Minibinder design against a Prolixibacteraceae relaxase

The target was a relaxase/mobilization nuclease domain-containing protein from Prolixibacteraceae, possibly a single domain of it.

Target sequence: MVIVIHQATHTENALSYNEKKVKEGKAVFFHSRNTLSVNPFMYDEKHRLKNLLNIEKANTRVKNKCLHISFNPSVDDYRKLGDTTIRHEIDRMMEHMGYGNQPYFVYKHQDLERVHFHVVSTRIDRQTGRKIKDNYEKQKMQKFVQELEQKYDLLNQQT

Starting binder: QELTKKERKMLNRLQNAYGQGMSLSEIILHLEKAKNGEKVEGLPQDEFTPEQFEMFIKIFEAKKAEEEAQ

Here is the predicted structure of the unmutated complex.
Amino acid sequence: MVIVIHQATHTENALSYNEKKVKEGKAVFFHSRNTLSVNPFMYDEKHRLKNLLNIEKANTRVKNKCLHISFNPSVDDYRKLGDTTIRHEIDRMMEHMGYGNQPYFVYKHQDLERVHFHVVSTRIDRQTGRKIKDNYEKQKMQKFVQELEQKYDLLNQQT
Amino acid sequence: QELTKKERKMLNRLQNAYGQGMSLSEIILHLEKAKNGEKVEGLPQDEFTPEQFEMFIKIFEAKKAEEEAQ
């Protein structure tokens, strides 16, 4: 299991990358949390972008507002977990990292031999307008990956 | 068979509802209502035939079966 926190400065670019892949049929809009209340059949890319940018407007000081995470199971990990478990564990990941109350959008990419997932959110707290603290975030993510691998016995799949 | 531009837009609309948390069973139920002429807010029902709605239903039934098999 490999989880990467990307160095991204522009939330619109991170979201647009994923939405383009969806339009091309190479990805699907897989999951979301804490979204705007809109009729689900009328919900689209503009609503997703507006949700993030409206939060980010509250902060004029922070330069790097984008949160972009890739969740990359191996072929064997994906076969063992499946979509339902991955959706749940992405929610647990976001809670663990301190983003559980943030709107976030998850895209399942199927354009490579290995399925992978992108999470797009904002580092600006939707309630306070302040940056969510990211000190030790790589270490916190490594701990989550270790716990995830132990929970599902992913480290012992060597056959 | 190739999908029309309108059919692709409809499938994307249904996929957006799924990604927002509408269950596959709910999506299928709404499609069945629309096929039978019941008004479903947010669906462009007048743009599609009952046969096209049946096609959308079959696509999402297959998706549901695949998810349940995981």

All structures and effects here were computed, with each outcome decided by a structure prediction model's interface score rather than an assay.

The first mutant was Q20→N/F60→M. Binder Q20, in helix 1, had packed against target Y43, while F60, in helix 3, had no stable target contact. The mutant was superior by the score and became the parent sequence. N20 hydrogen-bonded to the backbone of target P40 and Y43 and packed against both, and M60 stayed out of contact. The shorter amide probably suited this loop, though neither substitution was tested alone.

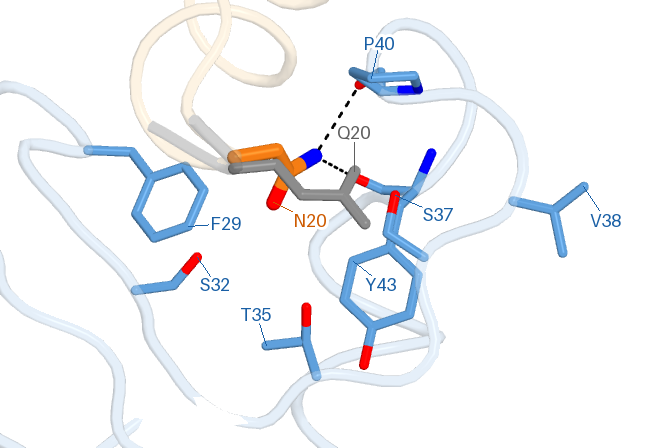
Q20→N near target P40 and Y43, with the old side chain gray, the new one orange and target residues blue. Dashes in these pictures mark polar contacts in a single prediction; a bond that most other predictions lack is treated as absent in the text.

In N16→H/E67→W, the helix 1 asparagine had touched target D44 and hydrogen-bonded to R48, and the helix 3 glutamate had formed a salt bridge with target R87, near D83. The modelled interaction got much weaker. H16 kept those partners and added target E45, but W67 lay against target V28, and binder Q70 lost bonds to target Y78 and the D83 backbone. Losing the salt bridge may have loosened the binder's C-terminal end.

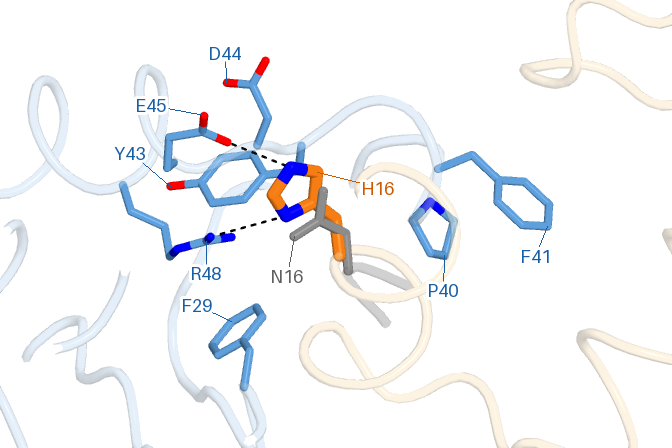
N16→H near target D44, E45 and R48.

L14→I/G19→A altered helix 1, where the leucine had packed on target F41 and the glycine's backbone had hydrogen-bonded to target S32. This mutant was far inferior by the score. I14 only grazed F41, while A19 kept the S32 bonds and pressed against target F29, F30 and H31. Binder N16 lost target R48, suggesting that even a methyl group at 19 could displace the helix.

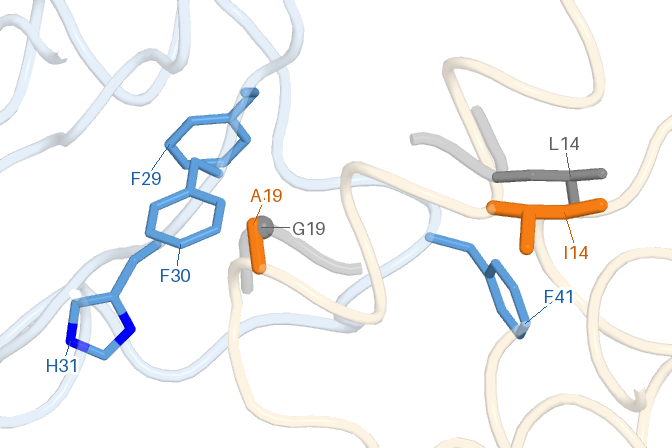
G19→A and L14→I with target F29, F30, H31 and F41.

Y18→F/E67→Q replaced both binder residues bonded to target R87; the helix 1 tyrosine had also rested on target V28 and F30. The modelled interaction weakened. F18 merely packed against R87, and Q67 hardly reached it. Removing the hydroxyl and the negative charge together probably left the arginine without a good polar partner.

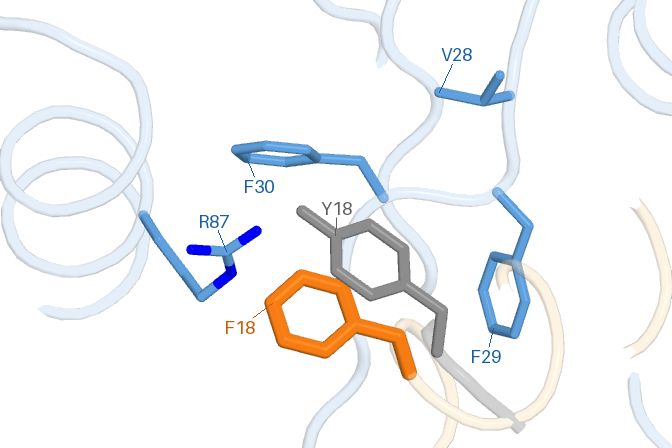
Y18→F near target V28, F30 and R87.

Y18→K/N20→M changed the same tyrosine along with the asparagine bonded to the target's P40 and Y43 backbone. By the score, little changed, and the parent sequence stayed. K18 put a positive charge near target R87, while M20 spread over target F29, T35, P40 and Y43. The wider packing may have offset the repulsion and lost hydrogen bonds.

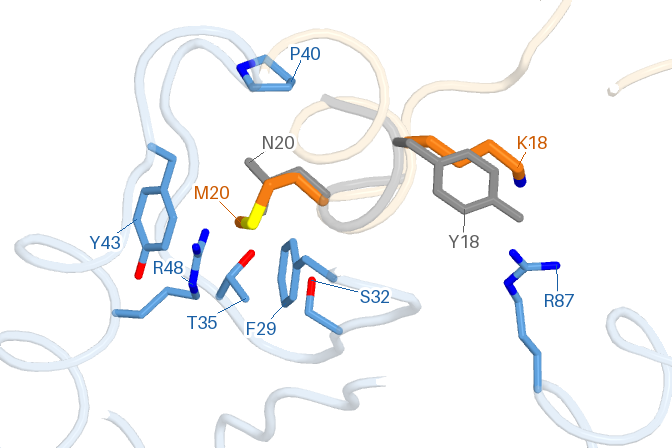
N20→M and Y18→K with target F29, T35, P40, Y43 and R87.

N16→D/G42→L combined changes at the asparagine bonded to target R48 and at a loop glycine that had brushed target N39, F41 and M42. The result was a much weaker modelled interaction. D16 formed a salt bridge with R48 and L42 packed on N39, but binder E41 lost its backbone bond to N39. The loop may have needed glycine's flexibility, or the aspartate may have been poorly placed near acidic target D44.

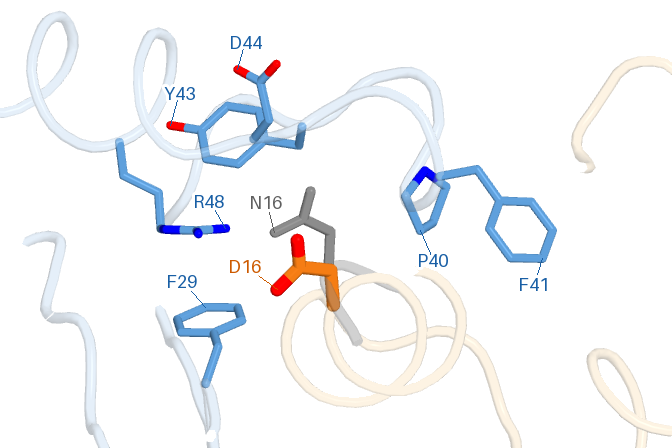
N16→D near target D44 and R48.

Next came L11→Y/Y18→H, both in helix 1. The leucine had made no lasting target contact, and the tyrosine had touched target V28, F30 and R87. The modelled interaction got stronger, and this became the parent sequence. H18 kept only the R87 hydrogen bond, and Y11 made no steady contact. Binder N12 gained a bond to the backbone of target V22, and binder N16 to that of target P40 and Y43. A smaller ring may have let the helix settle, but the credit belonged to the pair.

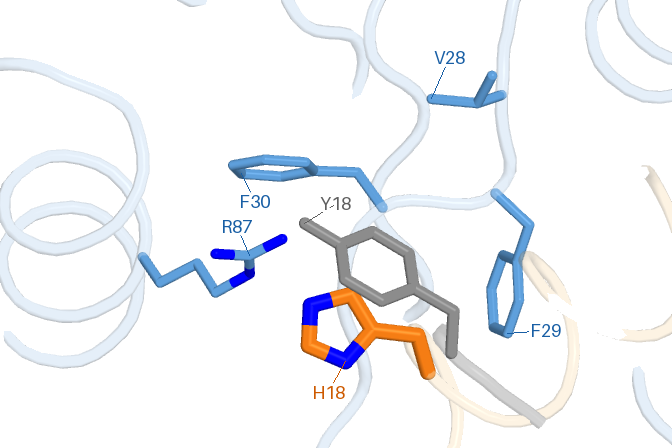
Y18→H near target V28, F30 and R87.

S25→A/M55→K changed positions in helices 2 and 3 that had no consistent target contact. The mutant was level with the parent sequence by the score and was not kept. Neither new residue engaged the target, which likely explained the indifference.

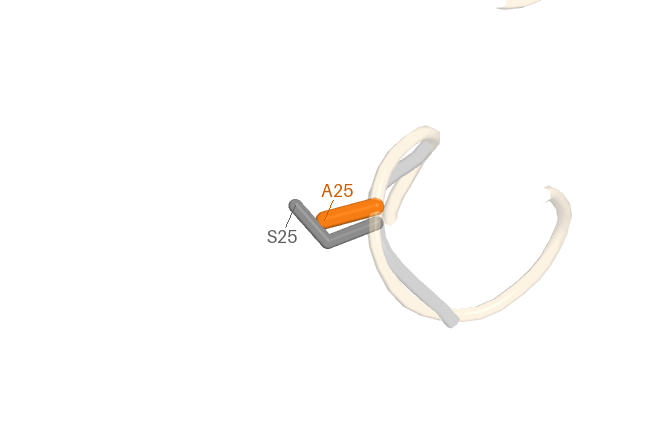
S25→A, with no target residue close enough to be drawn.

H30→N/M55→K paired that same methionine substitution with one at a helix 2 histidine lying against target F41. The modelled interaction was essentially unchanged, and the parent sequence stood. N30 still touched F41, so this contact apparently did not require a ring.

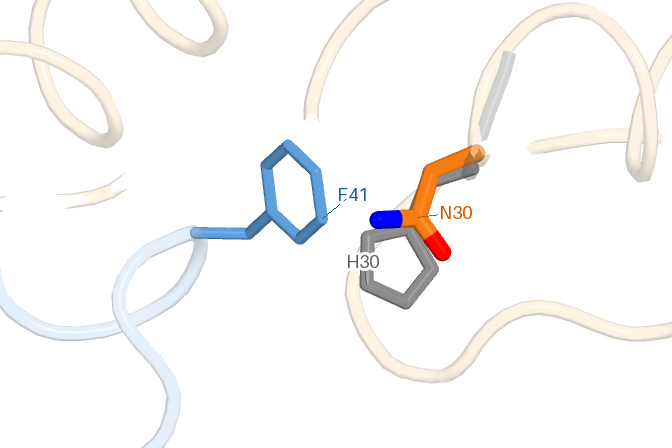
H30→N beside target F41.

In N16→F/G19→Y, aromatics replaced the asparagine bonded to target P40, Y43 and R48 and the glycine bonded to target S32. The mutant proved far inferior by the score. The model could not place the binder with confidence, so there were no contacts to interpret. Two bulky rings plausibly blocked the helix's close approach.

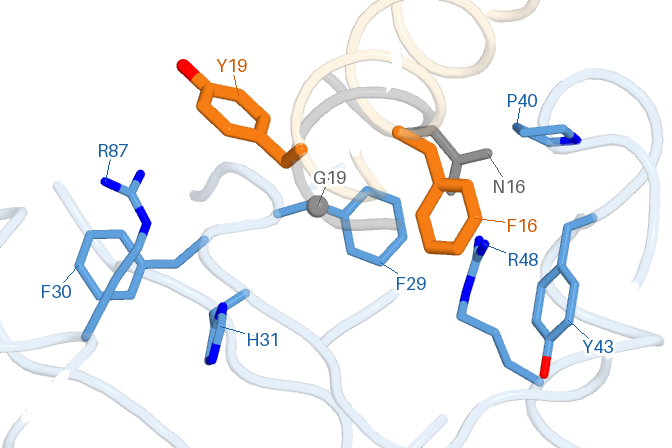
N16→F and G19→Y with target F29, F30, H31, P40, Y43 and R48.

N20→Y/G42→A replaced the asparagine against target P40 and Y43 and the loop glycine near target N39. The modelled interaction got weaker. Y20 packed widely, reaching target F29, T35 and S37, and hydrogen-bonded to R48 and the Y43 backbone. A42 touched target F41 and M42, but as with leucine there, binder E41 lost its bond to N39. A disturbed loop may have outweighed the added contacts.

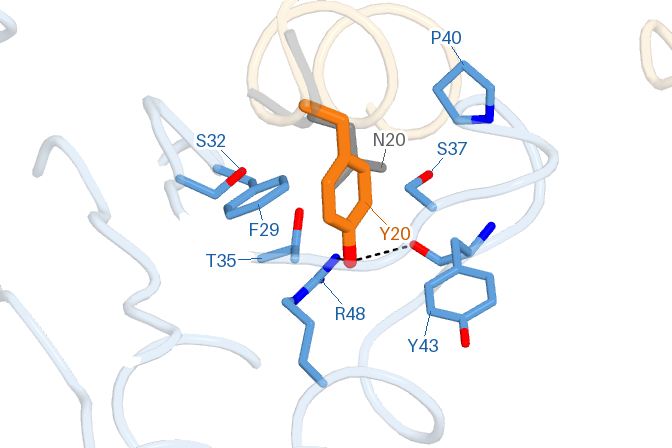
N20→Y among target F29, T35, S37, P40, Y43 and R48.

R8→H/H30→K involved a helix 1 arginine that had skimmed target K23, E24 and G25, and the histidine on target F41. The score did not distinguish it from the parent sequence, which was retained. H8 rested on G25 and K30 on F41, suggesting that both positions were permissive.

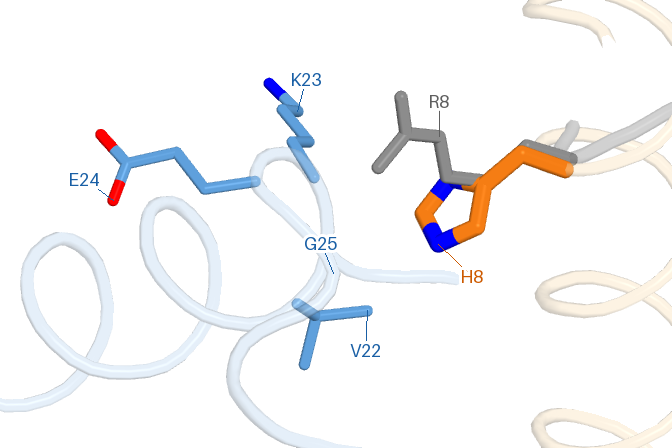
R8→H near target K23, E24 and G25.

N20→V/H30→N again changed the binder residues against target P40 and Y43 and against F41. The modelled interaction held about steady, leaving the parent sequence in place. V20 made no hydrogen bonds but packed on target F29, P40 and Y43, and N30 kept F41. As with methionine, nonpolar packing seemed able to replace the asparagine's bonds.

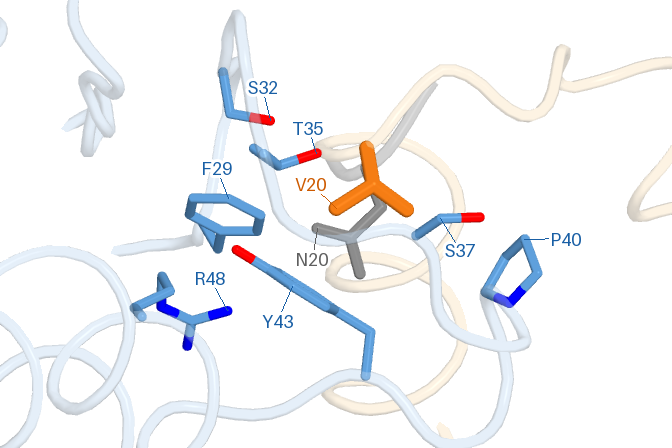
N20→V near target F29, P40 and Y43.

N20→T/E41→M altered that asparagine and the loop glutamate whose backbone had bonded to target N39. This mutant was inferior by the score. M41 preserved the N39 bond, but T20 touched only target Y43, and binder N16 lost its bonds to the target's P40 and Y43 backbone. Threonine apparently supplied neither asparagine's bonding nor valine's packing, although M41 could also have contributed.

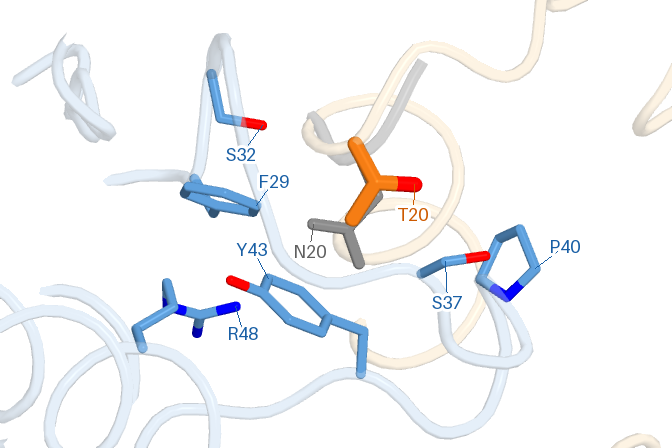
N20→T near target P40 and Y43.

N16→K/N20→G removed both asparagines that had bonded to the backbone of target P40 and Y43. The modelled interaction became far weaker, and no reliable binding arrangement was predicted. Beyond the lost bonds, lysine may have repelled target R48, and glycine may have destabilized helix 1.

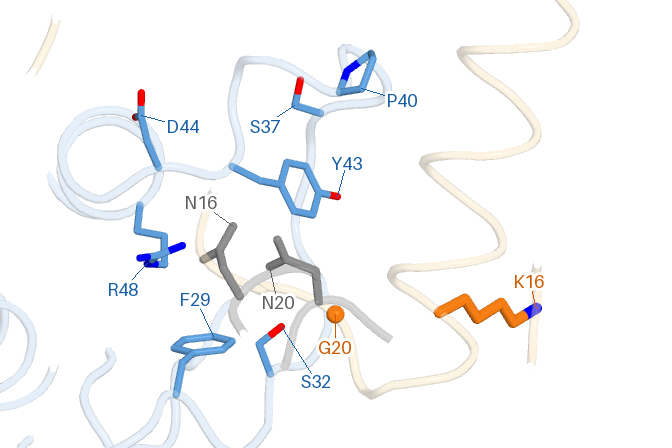
N20→G and N16→K with target P40, Y43, D44 and R48.

Q15→L/G19→V changed a helix 1 glutamine lying on target V28 and the glycine bonded to target S32. By the score, it was much inferior. L15 kept V28, whereas V19 pressed into target F29 through S32 and lost the backbone-to-backbone bond. Binder H18 lost target R87, and binder N16 and N20 lost their bonds to target P40. Crowding at 19 was again the likely cause.

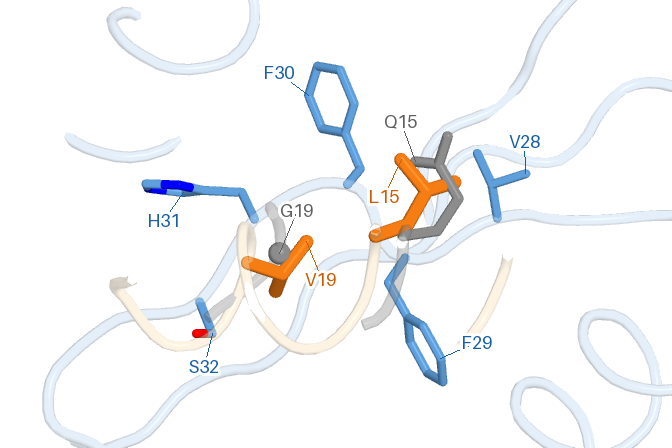
G19→V and Q15→L with target V28, F29, F30, H31 and S32.

The best design carried L11→Y/Y18→H/Q20→N/F60→M. It was far superior to the start by the score, with a confidently predicted interface.

Final binder: QELTKKERKMYNRLQNAHGNGMSLSEIILHLEKAKNGEKVEGLPQDEFTPEQFEMFIKIMEAKKAEEEAQ

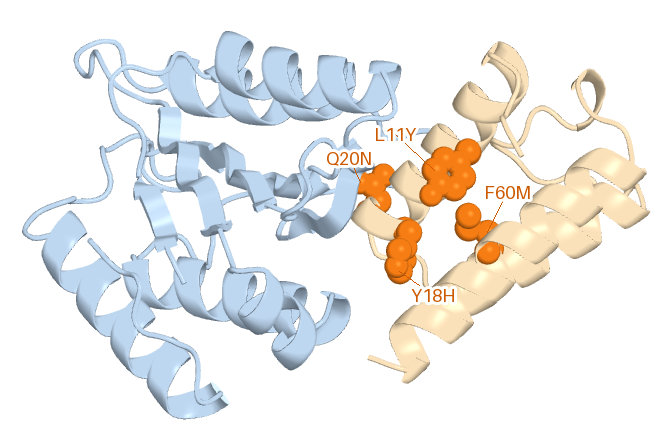
The final complex, with the target pale blue, the binder pale orange and side chains differing from the start as orange spheres.

The predictions favored a binder whose helix 1 lay close against the target's V28–S32 strand and P40–Y43 loop. They favored glycine at binder 19, bonded to target S32, and asparagine at 16, bonded to the target's loop backbone and R48. Every mutant changing either was far inferior, though each carried a second substitution. Binder 20 did well with asparagine and appeared to tolerate valine or methionine, whereas mutants with threonine, tyrosine or glycine there were inferior.

Target F41 was surrounded by binder R13, A17, M22, L43 and position 30, which accepted histidine, asparagine or lysine. Near target R87, the predictions favored histidine at binder 18 and glutamate at 67, with binder Q70 reaching target Y78, G82 and D83. Binder 8, 25 and 55 looked free to vary. The changes to avoid, on this computed evidence, were a side chain at binder 19 or 42, replacement of N16, and loss of the charge at 67, even when the new residue added contacts.